# Fitting a nanobody to a prophage protein

This site, on a prophage protein from Gammaproteobacteria, mixes exposed hydrophobic side chains with acidic and basic ones across a helix, strands and loops. A binder must cover the greasy surface while offsetting the cost of taking water away from the polar groups.

Target sequence: MIVPVDVNRDEHGYWTHPALTRSGCETPAELCYWLRTHGLECFVMTMRDEATEAFAAGFTDEAPDARGWLLEPPDNDGWFLGSVHDTSDGPVCYWFRNTTKA

Starting nanobody: QVQLVESGGGLVQVGGSLRLSCVVSGSIADVGALGWYRQAPGKRREMVADIFASGRTKYAGSVKGRFTISRDNAKKTSYLQMNNVKPEDTGVYYCRLNILRFYWGQGTQVTVSS

All structures and binding effects here are inferred by computation rather than observed. Residues are numbered sequentially along each chain, not by an antibody scheme. Each variant is built on and compared with the working design, the best so far.

## 1. I99L + R101E

In the binder's CDR3, Ile99 rests against target Cys32 and Cys42, while Arg101 grazes target Val44. With I99L + R101E, the binder is predicted to bind more readily, and both substitutions are kept.

Leu99 retains only Cys32, and Glu101 still only grazes Val44. These contacts do not explain the gain, and this variant cannot divide the credit.

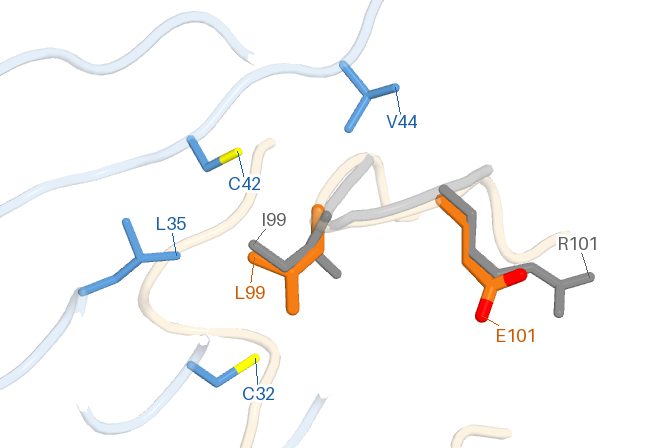
I99L + R101E near target Cys32, Cys42 and Val44, with old side chains gray, new ones orange and target residues blue. In every panel, a dashed line is a polar contact in that particular model; the text follows the consensus of the predictions, so the two can differ.

## 2. R56D

Binder Arg56, in CDR2, forms a salt bridge with target Asp77 but lies against the like-charged target Arg97. The computed effect of R56D on affinity is beneficial, so it joins the working design.

Asp56 pairs with Arg97 and touches target Asn76. Turning a repulsion into an attraction probably outweighs the lost bridge.

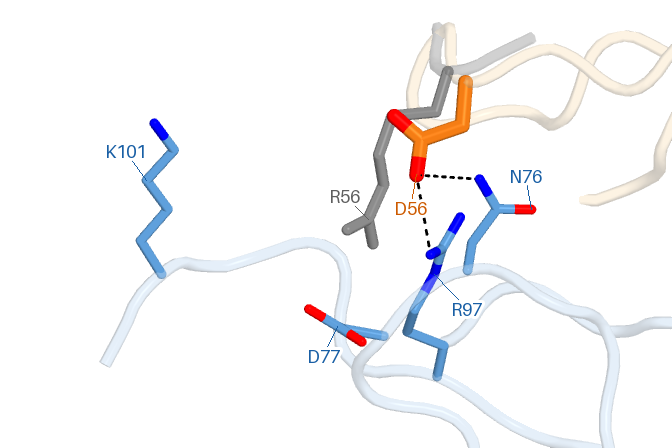
R56D beside target Asn76, Asp77 and Arg97.

## 3. D50K + D56E

In CDR2, binder Asp50 brushes target Phe43, and Asp56 bridges to target Arg97. D50K + D56E loosens the modelled grip greatly and is discarded.

No reliable pose emerges. Lysine reverses a charge beside an aromatic ring and glutamate lengthens a fitted side chain; either could be responsible.

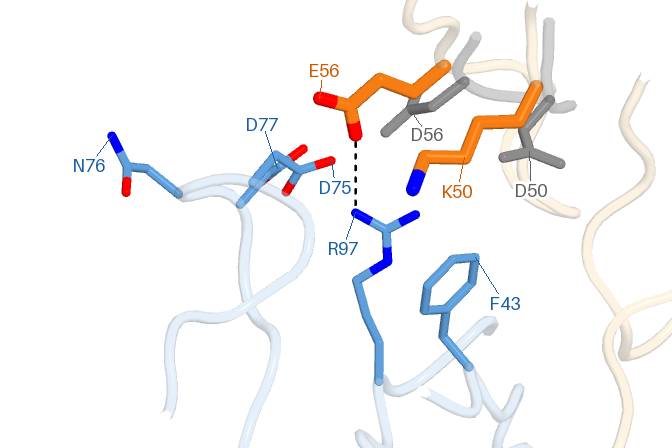
D50K + D56E near target Phe43, Asn76 and Arg97.

## 4. S54R

Binder Ser54, in CDR2, hydrogen-bonds to target Arg97 and, through its backbone, to target Glu41. S54R is predicted to make a better binder and is carried forward.

Arg54 keeps the backbone bond, forms a salt bridge with target Asp77 and lies along target Arg97, Thr99 and Lys101. Its long reach apparently covers enough surface to offset the neighboring positive charges.

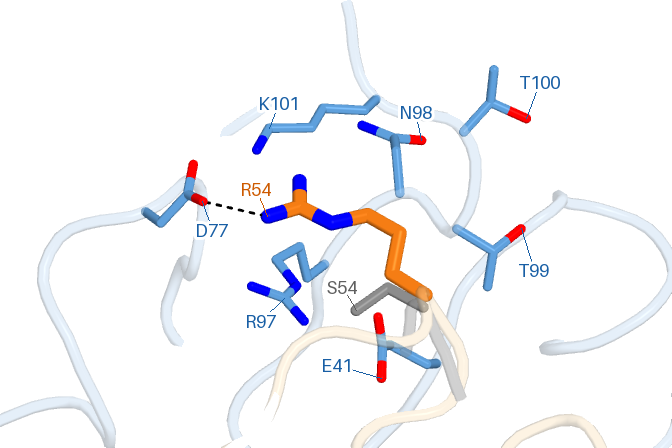
S54R among target Glu41, Asp77, Arg97, Thr99 and Lys101.

## 5. F52Y

Binder Phe52, in CDR2, nestles against target Phe43, Pro74 and Trp79. If edited by F52Y, the binder is expected to bind about as strongly, so the working design stands.

Tyr52 keeps both aromatic partners and trades Pro74 for target Asn76. The shared ring probably does most of the work.

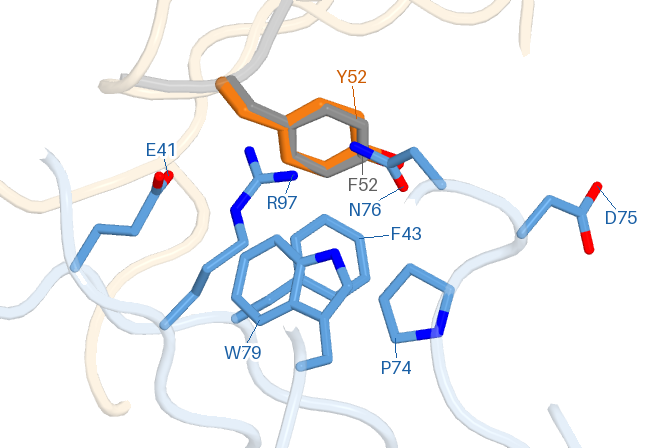
F52Y beside target Phe43, Pro74, Asn76 and Trp79.

## 6. D30V + F52P

Binder Asp30, in CDR1, forms a salt bridge with target Arg36, while Phe52 meets target Phe43, Pro74 and Trp79. In the modelled complex, D30V + F52P sharply reduces affinity and is dropped.

The binder has no dependable placement. Valine removes a charge, while proline removes an aromatic ring and constrains the backbone; their effects cannot be separated here.

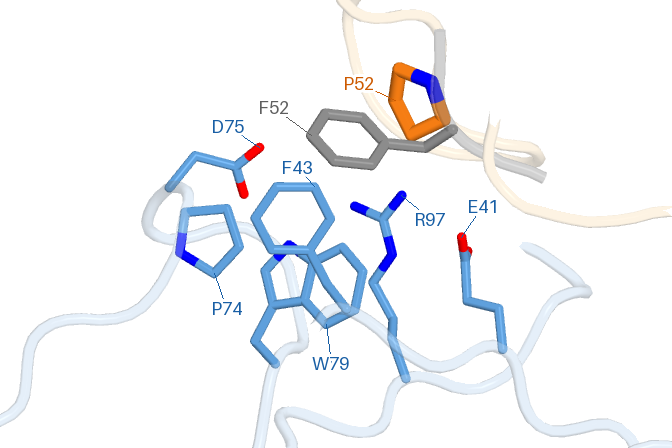
F52P, laid onto the earlier design's pose, near target Phe43, Pro74 and Trp79.

## 7. I28Y + G32N

In CDR1, binder Ile28 touches target Cys32, and Gly32 skims target Cys42. With I28Y + G32N, the binder is predicted to bind much as before, and neither is kept.

Neither new side chain makes steady contact, and binder Ser27 loses its backbone bond to target Arg36. This edge of the interface seems to contribute little.

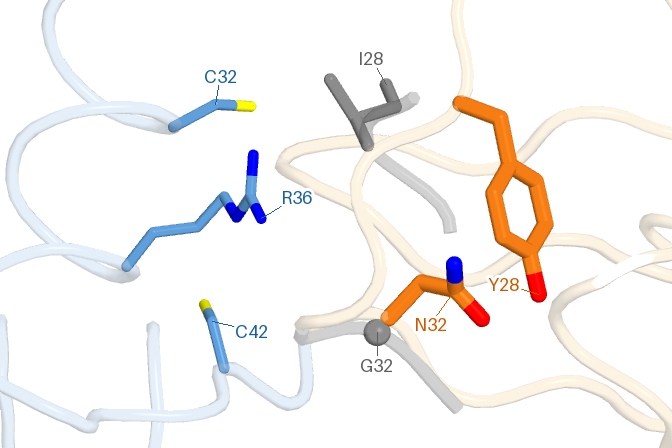
I28Y + G32N near target Cys32, Arg36 and Cys42.

## 8. A33Y + A53H

Binder Ala33, in CDR1, sits against target Phe43; Ala53, in CDR2, touches target Glu41 and bonds to it through the backbone. The expected effect of A33Y + A53H on affinity is severely detrimental, and the pair is rejected.

No convincing complex forms in the model. One or both rings may crowd a space suited to a methyl group.

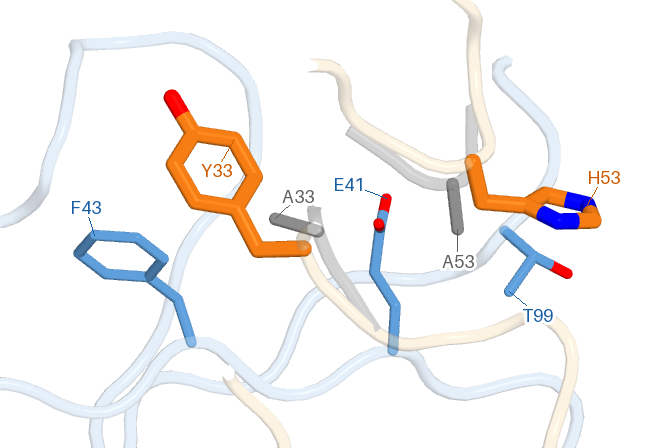
A33Y + A53H near target Glu41, Phe43 and Thr99.

## 9. D50L + R54Y

Binder Asp50 brushes target Phe43, while Arg54 pairs with target Asp77 and lines target Arg97, Thr99 and Lys101. D50L + R54Y loosens the predicted grip and is set aside.

Leu50 sits more fully against Phe43. Tyr54 keeps Thr99, Lys101 and the backbone bond to target Glu41, but loses Asp77 and Arg97. Those losses may be the cost, though burying leucine in place of aspartate is not tested separately.

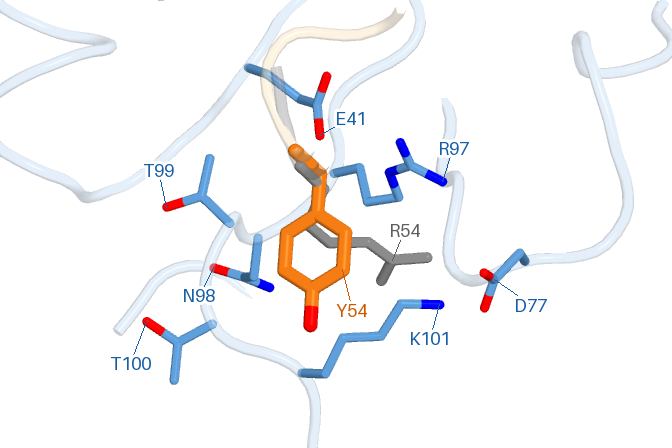
R54Y among target Glu41, Asp77, Arg97, Thr99 and Lys101.

## 10. E101R

Binder Glu101 makes only glancing contact with target Val44, and E101R restores the starting residue. The result is predicted to be a far worse binder, so glutamate stays.

No trustworthy pose is found. This isolates position 101 as important in the working design, although its contacts do not show why. Overall charge or CDR3 conformation could be involved.

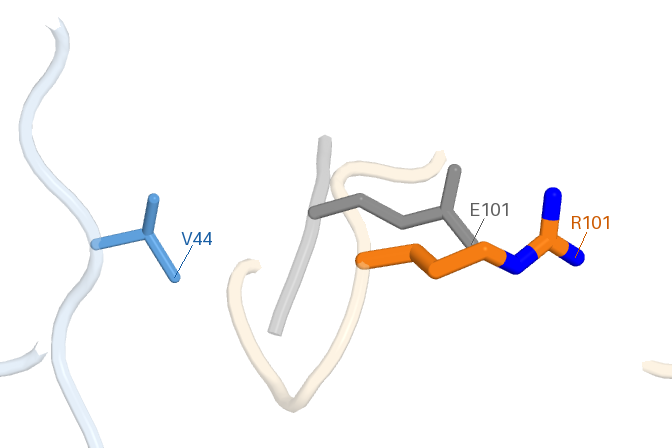
E101R, laid onto the earlier design's pose, near target Val44.

## 11. A29V + F52Y

Binder Ala29, in CDR1, has no steady target contact; Phe52 touches target Phe43, Pro74 and Trp79. Edited by A29V + F52Y, the binder is expected to bind more strongly, and this becomes the working design.

Tyr52 again trades Pro74 for Asn76. Val29 makes no steady contact, but neighboring Ile28 now reaches target Arg36. Binder Arg54 loses its Asp77 bridge and bonds to the backbone of target Asn98. Since F52Y alone is neutral, valine appears to matter, alone or with tyrosine, perhaps by shaping CDR1.

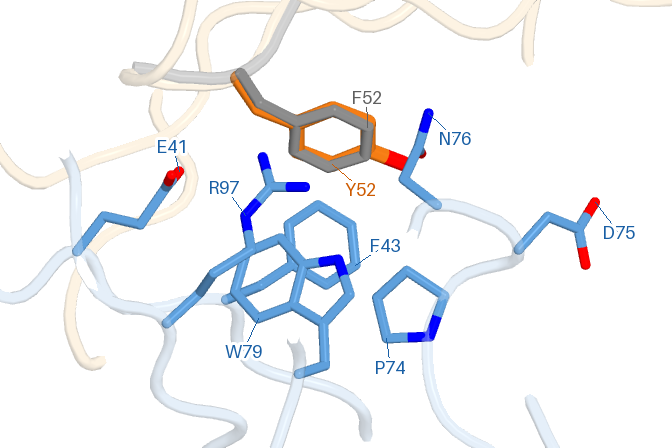
F52Y beside target Phe43, Pro74, Asn76 and Trp79.

## 12. A53Y + D56S

Binder Ala53 lies against target Glu41, while Asp56 hydrogen-bonds to target Asn76 and pairs with target Arg97. A53Y + D56S reduces the computed affinity and is not retained.

Tyr53 keeps Glu41 and adds target Thr99, so a ring can fit here. Ser56 loses Asn76 and offers Arg97 only a hydrogen bond. The missing charge is a plausible cause, but is not isolated.

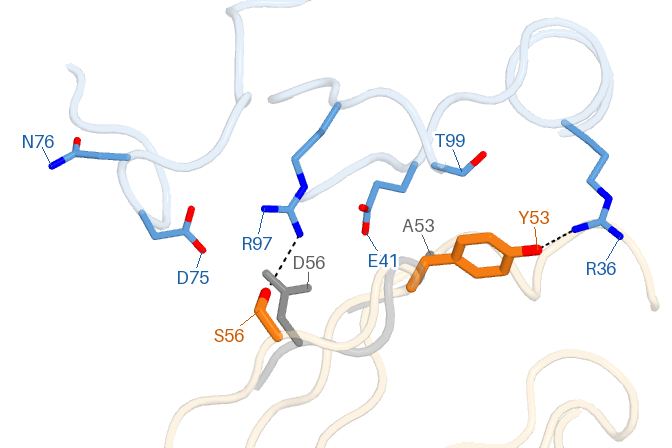
A53Y + D56S near target Glu41, Asn76, Arg97 and Thr99.

## 13. D30T + Y52I

Binder Asp30 pairs with target Arg36, and Tyr52 contacts target Phe43, Asn76 and Trp79. With D30T + Y52I, the binder is predicted to bind far less readily, and both are discarded.

The pose becomes uncertain. As in variant 6, the acid and the aromatic ring disappear together, so neither can be singled out.

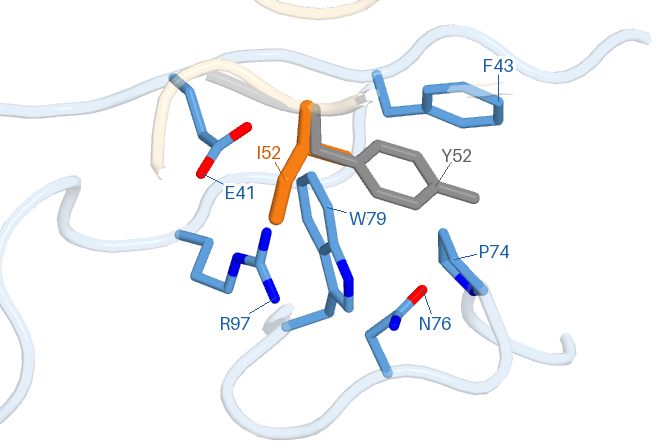
Y52I, laid onto the earlier design's pose, near target Phe43, Asn76 and Trp79.

## 14. D30A

This substitution changes only binder Asp30, the partner of target Arg36. The modelled effect of D30A on affinity is strongly detrimental, so aspartate remains.

Again there is no reliable pose, suggesting that the salt bridge anchors CDR1. Its loss could suffice to explain variants 6 and 13, leaving the need for a ring at position 52 unproven.

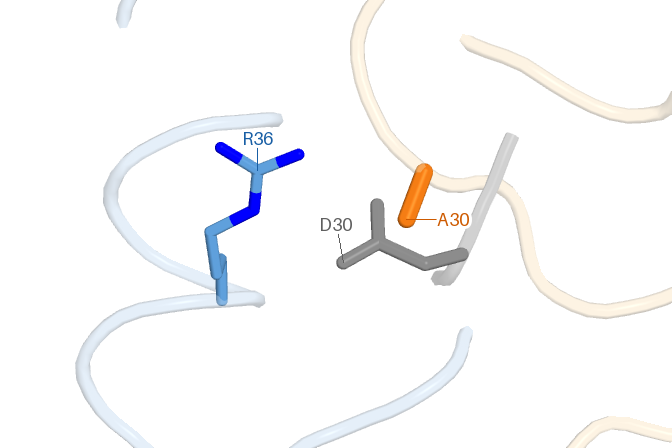
D30A, laid onto the earlier design's pose, near target Arg36.

## 15. I28P + F102N

Binder Ile28 touches target Cys32 and Arg36, while Phe102, in CDR3, covers target Val44 and Thr46. I28P + F102N leaves the predicted grip about as it was and is not adopted.

Pro28 keeps Cys32, Asn102 only skims Val44, and binder Leu100 loses its backbone bond to target Tyr94. Both substituted positions seem tolerant, unless their effects cancel.

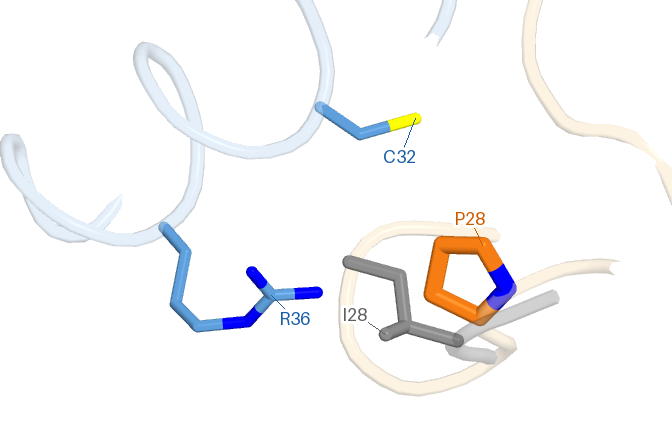
I28P beside target Cys32 and Arg36.

## 16. I28Y

Binder Ile28, against target Cys32 and Arg36, now changes alone. I28Y is predicted to be roughly neutral, and the working design stands.

Tyr28 keeps both partners and adds target Tyr33, while binder Val31 loses target Leu35. Extra contact at this rim apparently brings no net benefit.

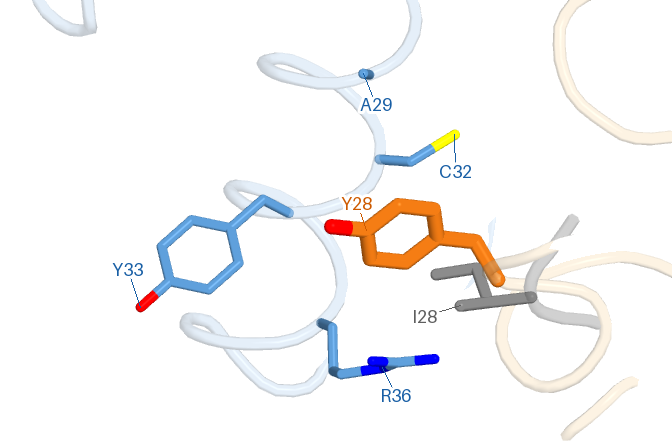
I28Y beside target Cys32, Tyr33 and Arg36.

## 17. R54S

Binder Arg54 runs along target Arg97, Thr99 and Lys101 and bonds to the backbone of target Asn98. If edited by R54S, the binder is expected to bind less strongly, so arginine stays.

Ser54 hydrogen-bonds to target Glu41 and Arg97 but cannot cover the same surface. Since this working design lacks the Asp77 bridge, arginine's advantage probably lies in its reach.

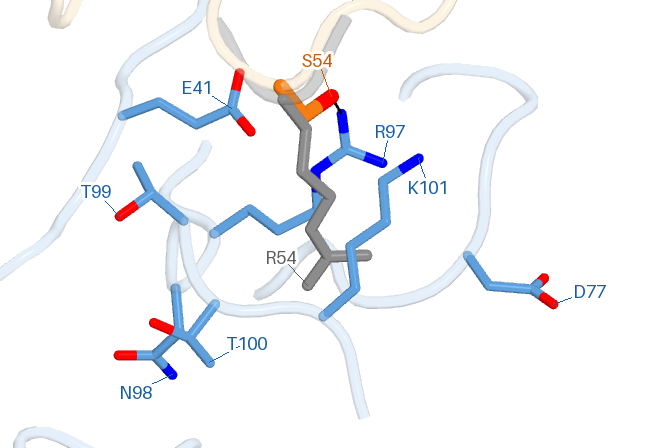
R54S among target Glu41, Arg97, Asn98, Thr99 and Lys101.

## 18. N98M

Binder Asn98, in CDR3, contacts target Phe43 and Val44 and hydrogen-bonds to the Val44 backbone. In the computed complex, N98M greatly reduces affinity and is rejected.

Met98 retains only Phe43, and several CDR2 contacts shift. Methionine cannot replace the amide's hydrogen bond, which probably holds CDR3 against the target strand.

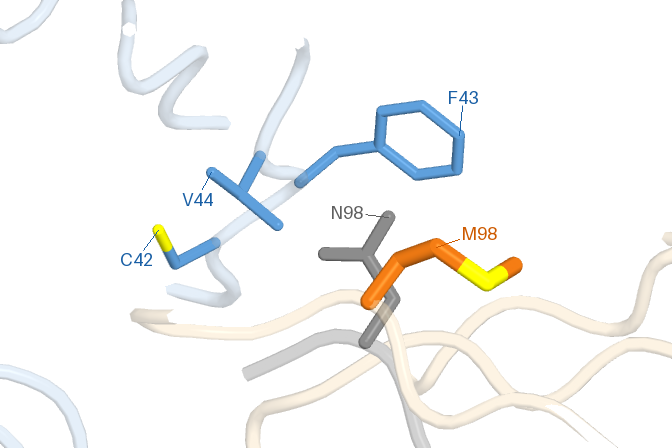
N98M beside target Cys42, Phe43 and Val44.

## What the predictions favor

The best design is variant 11, carrying A29V + F52Y + S54R + R56D + I99L + R101E. It has a confidently modelled interface and is predicted to bind far better than the start.

Final nanobody: QVQLVESGGGLVQVGGSLRLSCVVSGSIVDVGALGWYRQAPGKRREMVADIYARGDTKYAGSVKGRFTISRDNAKKTSYLQMNNVKPEDTGVYYCRLNLLEFYWGQGTQVTVSS

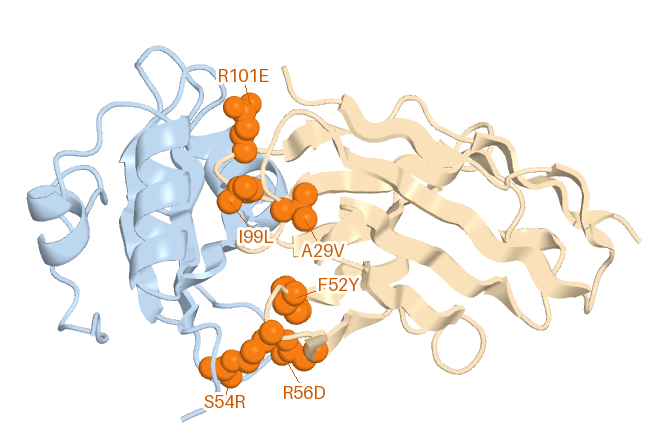
The final complex, with the target pale blue, the binder pale orange and side chains that differ from the start as orange spheres.

The predictions favor precise polar anchors: binder Asp30 against target Arg36, Asn98 at the backbone of target Val44, and Asp56 against target Arg97. They also favor a long arginine at binder position 54, glutamate at 101 and, alongside Tyr52, valine at 29, though the last two substitutions lack a clear contact explanation.

Phenylalanine or tyrosine at binder position 52 suits target Phe43 and Trp79. Binder Val31 pairs with the target Cys42 backbone, and Leu100 covers target Pro28, Leu31, Cys32 and Tyr94; neither is varied. Binder position 28, and perhaps 102, allows some freedom.

The models argue against removing the acid at binder position 30, replacing the amide at 98 with a hydrophobic chain, shortening 54 to serine, or placing arginine at 56 or 101. Added bulk at 33 and 53 and changes at 50 warrant caution, though they are tested only in pairs.